Mutating a nanobody against an E. coli adenylyltransferase/cytidyltransferase family protein

Target, possibly a single domain: MKRFVTGLVVGKFAPLHCGHERLINTALAQCEELFIISYSVPEMPDCEPEKRLTWLQVRFPRATVLVLTPELIARYNFPAIPHNDADADIHRHYVATLCLQ

Starting nanobody: QVQLQESGGGLVQPGGSLRLSCAASGRISSKTLSSWFRQAPGKEREFVAVASRSGRFKFYADSVQGRFTVSRDDAKNTVYLQMNSLKPEDTAVYYCAIGDVTRVAGDDEYWGQGTQVTVSA

The site combined target strands (T6, E33, F35, L66), helices (R75, Y76, L98, C99) and loops (P61, N77 to P79, Q101). The nanobody met it with all three CDRs and framework residues F37, F47 and Y60. Numbering is sequential along each chain, without an antibody scheme.

Every structure and binding outcome here was computed, with nothing measured at the bench. Each mutant was built on and compared with the template, meaning the best design up to then.

1. With F57->P, predicted affinity fell sharply. In the template, this CDR2 phenylalanine lay against target F35, L66, F78, L98 and C99. The mutant had no reliable pose, but proline presumably could not cover that hydrophobic patch and may also have distorted the loop.

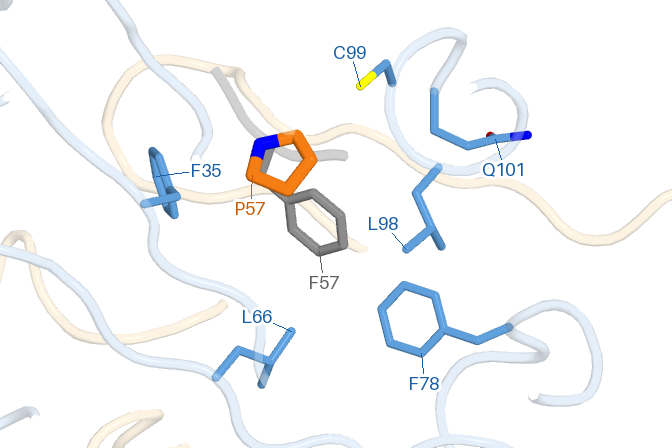
F57->P near target F35, L66, F78, L98 and C99, with the old side chain gray, the new one orange and target residues blue. These views use one predicted model apiece and draw its polar contacts as dashes; the description keeps to bonds found in a majority of the models.

2. Applied to the template, S35->V was predicted to be very detrimental to binding. This CDR1 serine only grazed target R75 and Y76, and no trustworthy complex emerged with valine. A branched side chain may have been too bulky there, or the hydroxyl may have mattered within the nanobody.

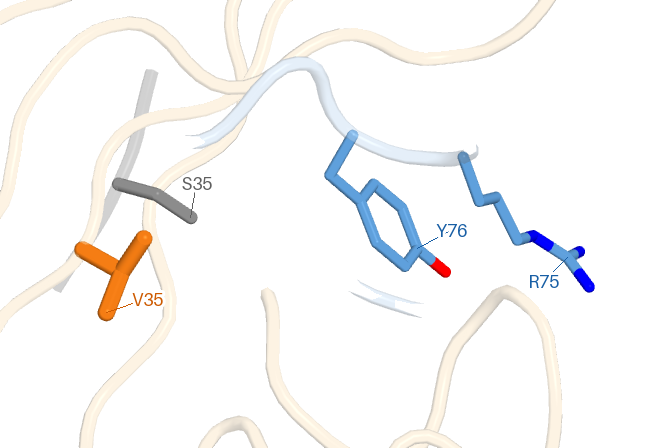
S35->V beside target R75 and Y76.

3. Where S35->I and K58->E were made together, modelled affinity dropped steeply. Binder K58 had only brushed target L98 and Q101, and the mutant's placement was uncertain. Isoleucine could have repeated valine's trouble at position 35, though the charge reversal's share could not be separated.

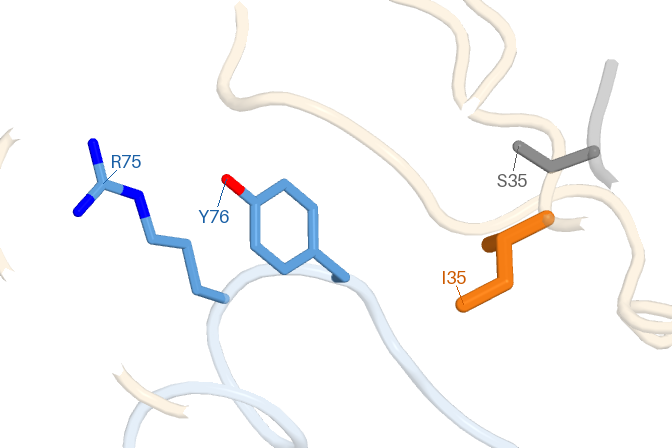
S35->I beside target R75 and Y76.

4. When F57->V was applied, binding was expected to weaken greatly, and no dependable pose was found. Valine kept the hydrophobic character without proline's backbone restriction, so the target patch around F35 and F78 probably needed the ring's reach and flat surface.

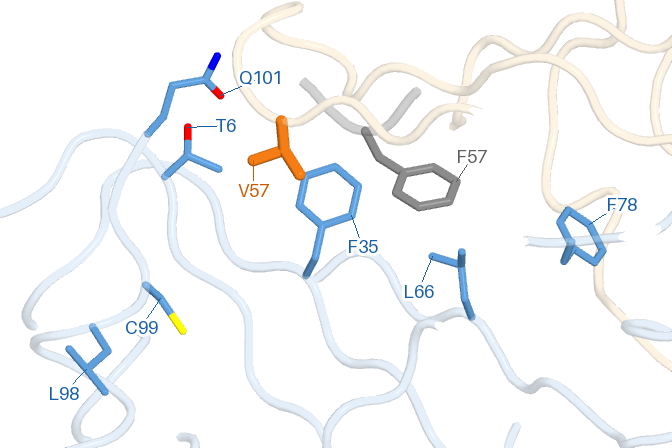
F57->V among target F35, L66, F78, L98 and C99.

5. With K31->F, predicted affinity stayed about where it was. The CDR1 lysine's hydrogen bond to the backbone of target P61 gave way to a glancing touch on P61 and A63, suggesting that this bond contributed little. The template kept its lysine.

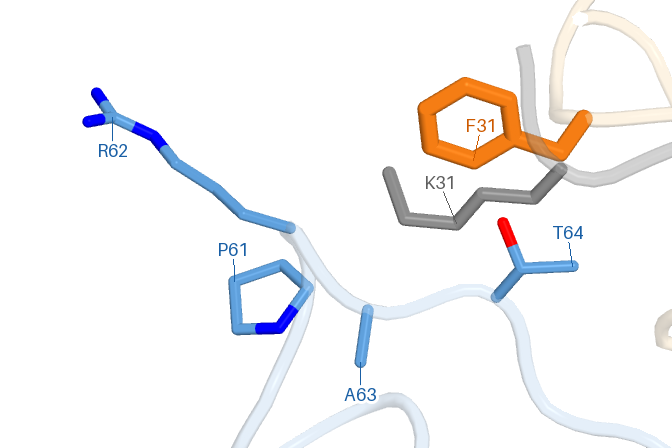
K31->F beside target P61 to T64.

6. The pair V50->I and V104->Y was predicted to harm binding badly. Binder I50 still rested on target Y76, and Y104 lay against target E50, where valine had skimmed E71. However, binder R56 lost target F35 and binder F59 lost L98. Either larger side chain might have nudged CDR2 out of place.

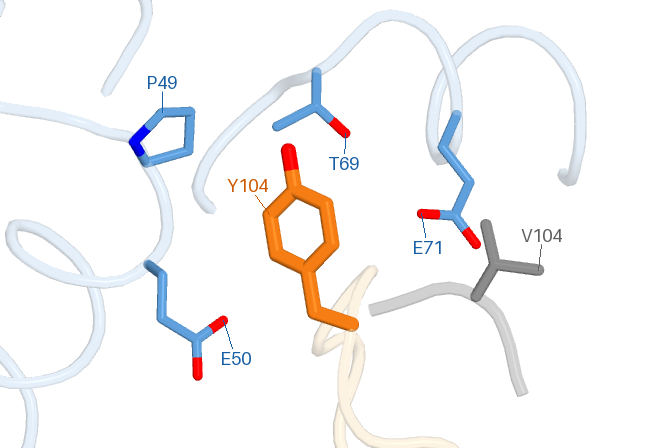
V104->Y near target E50 and E71, with the old binder laid onto the new pose.

7. Where K58->R and R103->K were combined, computed affinity was roughly preserved. Binder R58 gained a hydrogen bond to the backbone of target Q101, while position 103 traded a faint contact with target E50 for one with L53. Both mutations conserved charge, which may explain the tolerance, and neither was kept.

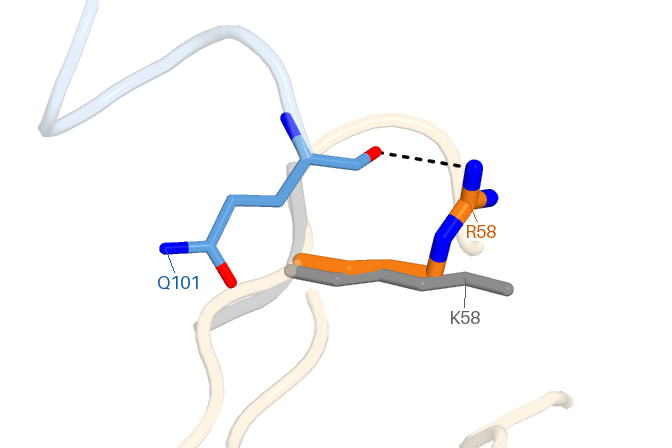
K58->R beside target Q101.

8. When L33->M was applied, binding was expected to weaken. The CDR1 leucine had sat against target Y76, whereas methionine only grazed Y76 and L66. The more flexible, unbranched chain apparently fitted the ring less snugly.

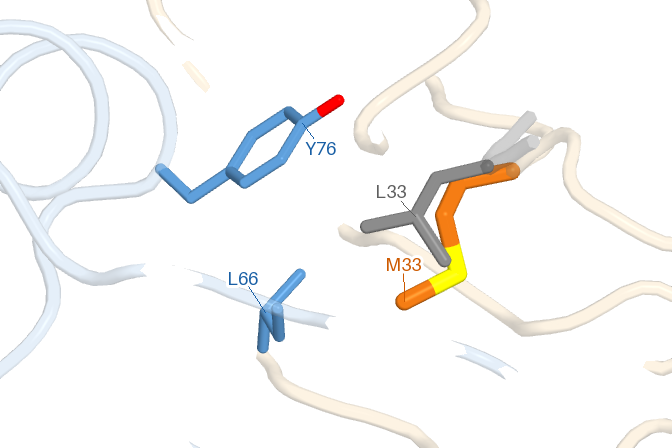
L33->M near target L66 and Y76.

9. With R56->W and V104->P, predicted affinity rose, and this mutant became the template. Binder R56 had touched target V5 and F35, hydrogen bonded to T6 and formed a salt bridge with E33. Tryptophan gave up those polar bonds and lay across T6, L8 and F35, a largely nonpolar strand surface plausibly suited to a broad ring. Binder P104 just reached target E50 and may have stiffened CDR3, while binder V101 lost L66. Neither mutation was tried alone, so the credit stayed with the pair.

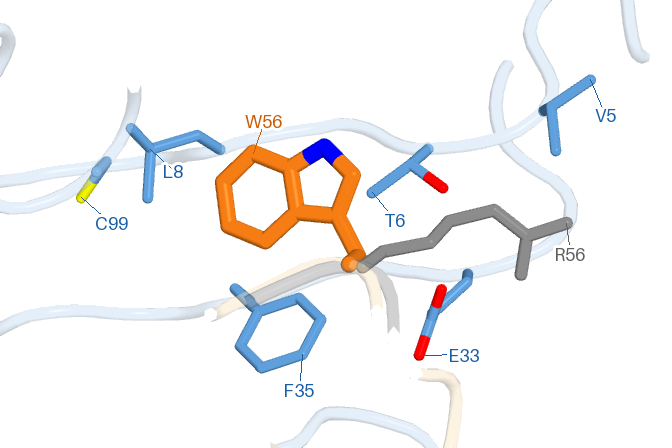
R56->W among target V5, T6, L8, E33 and F35.

10. Applied to this template, V50->F was predicted to be highly detrimental, leaving no convincing pose. Binder V50 had nestled against target Y76, and there was probably too little room for another ring. That agreed with the earlier double mutant containing isoleucine here.

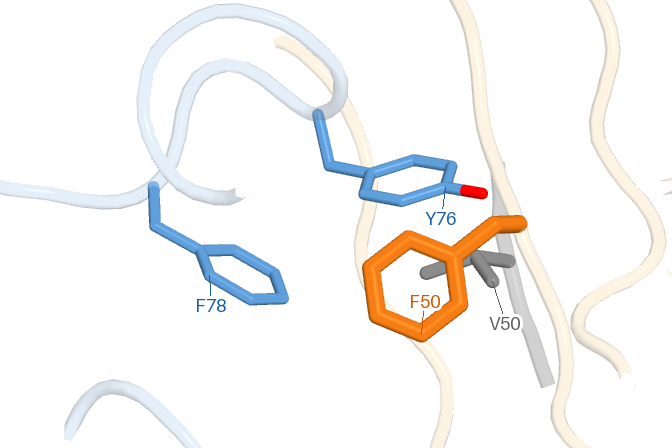
V50->F near target Y76 and F78.

11. Where V101->A was made, modelled affinity held about level, and the template was unchanged. This CDR3 valine had by then been leaning on target Y76, while alanine scarcely reached V65. Binder W56 picked up target C99, perhaps offsetting the loss, so valine's bulk seemed dispensable.

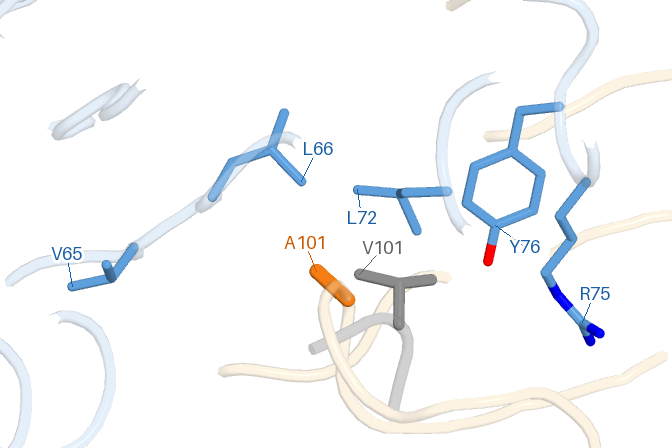
V101->A near target V65, L66 and Y76.

12. When D107->Y was applied, binding was expected to strengthen, and the mutation was carried forward. The CDR3 aspartate had no steady partner, but tyrosine settled against target L72, R75 and Y76, and binder V101 regained L66. An aromatic ring can cover both leucine and the long arginine side chain, so this helix face probably offered surface that aspartate had left unused.

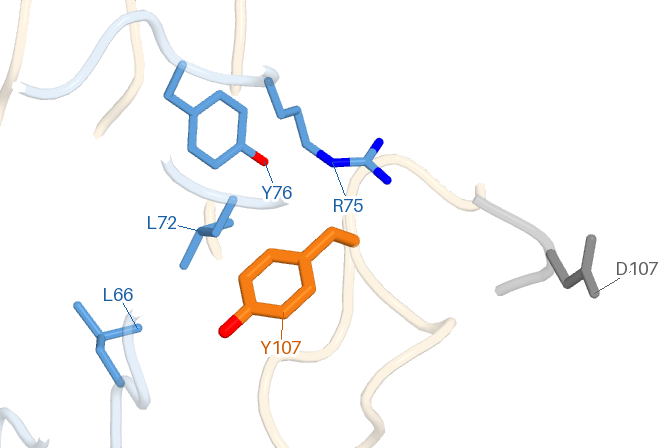
D107->Y beside target L72, R75 and Y76, with the old binder laid onto the new pose.

13. With S54->Y, predicted affinity fell a long way. The CDR2 serine had hydrogen bonded to target E33, whereas tyrosine merely pressed against it. New hydrogen bonds from the backbone of binder A105 to target E50 and from binder Y107 to R75 did not compensate. A small donor seemed to suit that carboxylate better than a bulky ring.

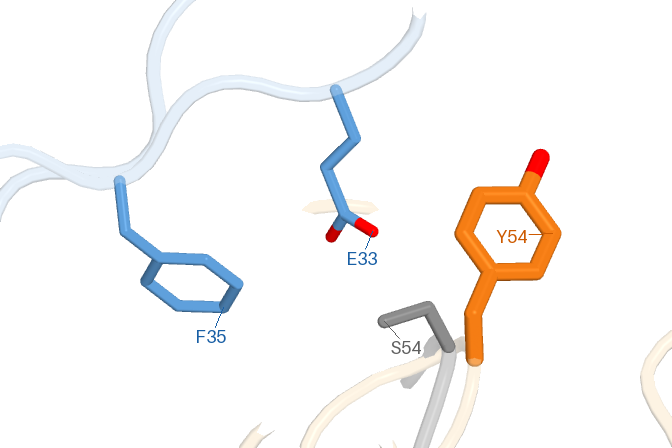
S54->Y beside target E33 and F35.

14. Together, F57->I and P104->T were predicted to be strongly detrimental. Binder I57 retained only target F35 from the hydrophobic patch, and T104 kept target E50 but lost L53, which proline had come to touch. Binder F59 also left L98 and Q101, despite gains for binder W56 on C99 and the K58 backbone on L98. Losing the ring was the likelier cause, given the single mutants at 57.

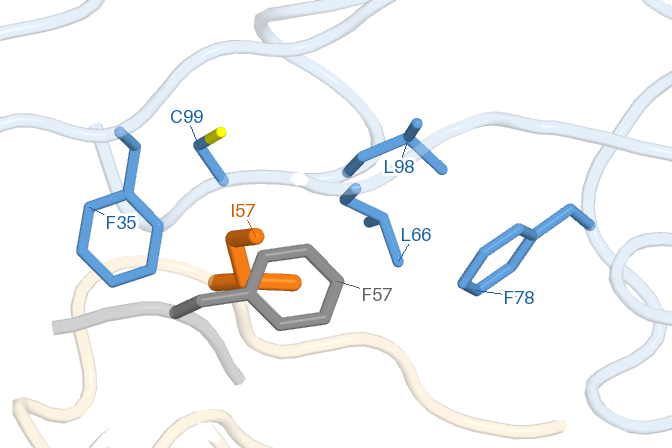
F57->I among target F35, L66, F78, L98 and C99.

15. Where V101->T was made, computed affinity climbed, and this became the template. Binder T101 rested on target L66 just as valine had, so the contacts did not explain the gain. Threonine offers a similar shape plus a hydroxyl, which might have suited a partly exposed position.

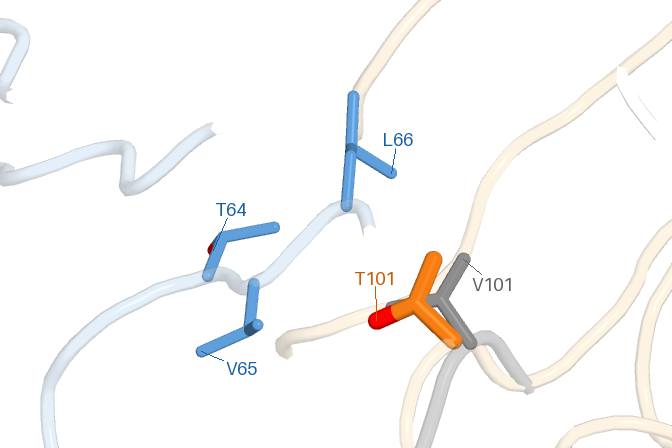
V101->T beside target T64, V65 and L66.

16. When S52->N and F57->M were applied, binding was expected to weaken markedly. Binder N52 only skimmed target F35, which serine had sat against, and M57 kept just F78. Binder Y60 lost its backbone hydrogen bond to target Q101, and T101 lost L66. Binder K31, L33 and V50 gained target T64, Y76 and F78 respectively, to no avail. Methionine seemed another poor substitute for the ring, though asparagine may have contributed.

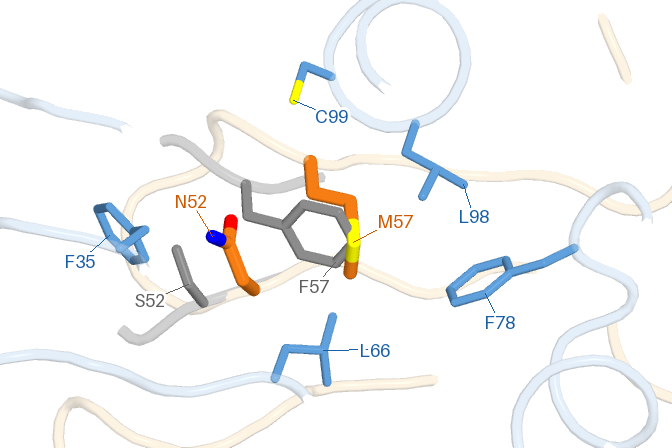
F57->M and S52->N near target F35, L66, F78, L98 and C99.

17. With V50->G and D108->P, predicted affinity plunged and no pose could be trusted. Both original residues had touched target Y76, and binder D108 had also hydrogen bonded to it and formed a salt bridge with R75. Glycine could have left a cavity, and proline could supply neither polar bond, so either might have been responsible.

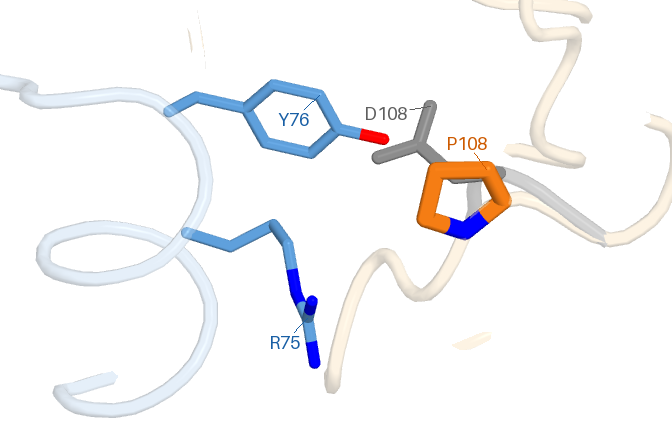
D108->P beside target R75 and Y76.

18. Applied alone, D108->E was predicted to be detrimental. Glutamate preserved the interactions with target R75 and Y76, and binder L33 gained Y76. However, binder F57 and T101 both lost target L66, and Y107 lost Y76. Accommodating the extra methylene may have shifted the neighbouring residues, so the template kept aspartate.

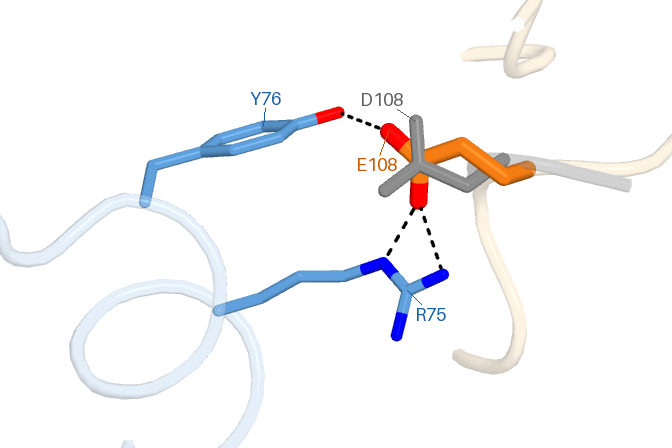
D108->E beside target R75 and Y76.

The best design overall was mutant 15, carrying R56->W, V101->T, V104->P and D107->Y. Its interface was modelled with confidence, and it was predicted to bind far better than the starting nanobody.

Final sequence: QVQLQESGGGLVQPGGSLRLSCAASGRISSKTLSSWFRQAPGKEREFVAVASRSGWFKFYADSVQGRFTVSRDDAKNTVYLQMNSLKPEDTAVYYCAIGDTTRPAGYDEYWGQGTQVTVSA

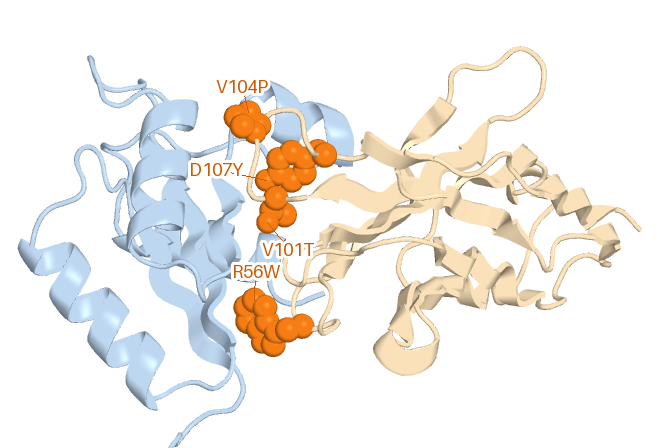
The final complex, with the target pale blue, the binder pale orange and side chains that differ from the start as orange spheres.

For this target, the predictions favored aromatic cover over two surfaces. On the first, binder F57 spanned target F35, L66, F78, L98 and C99, flanked by W56 on T6 and L8 and by F59 on F78 and P79. On the second, binder Y107 covered target L72, R75 and Y76, with F37, F47 and V50 also meeting Y76. Short polar side chains suited the charged partners, with binder S54 facing target E33 and D108 facing R75. Threonine was preferred at binder 101, and proline at 104 was favored in combination with W56, while positions 31, 58 and 103 tolerated some change.

The predictions argued against replacing binder F57 with a nonaromatic residue, enlarging S35, V50 or S54, swapping L33 for methionine, or lengthening D108. New contacts generally did not pay when they came at the cost of those already holding these two surfaces.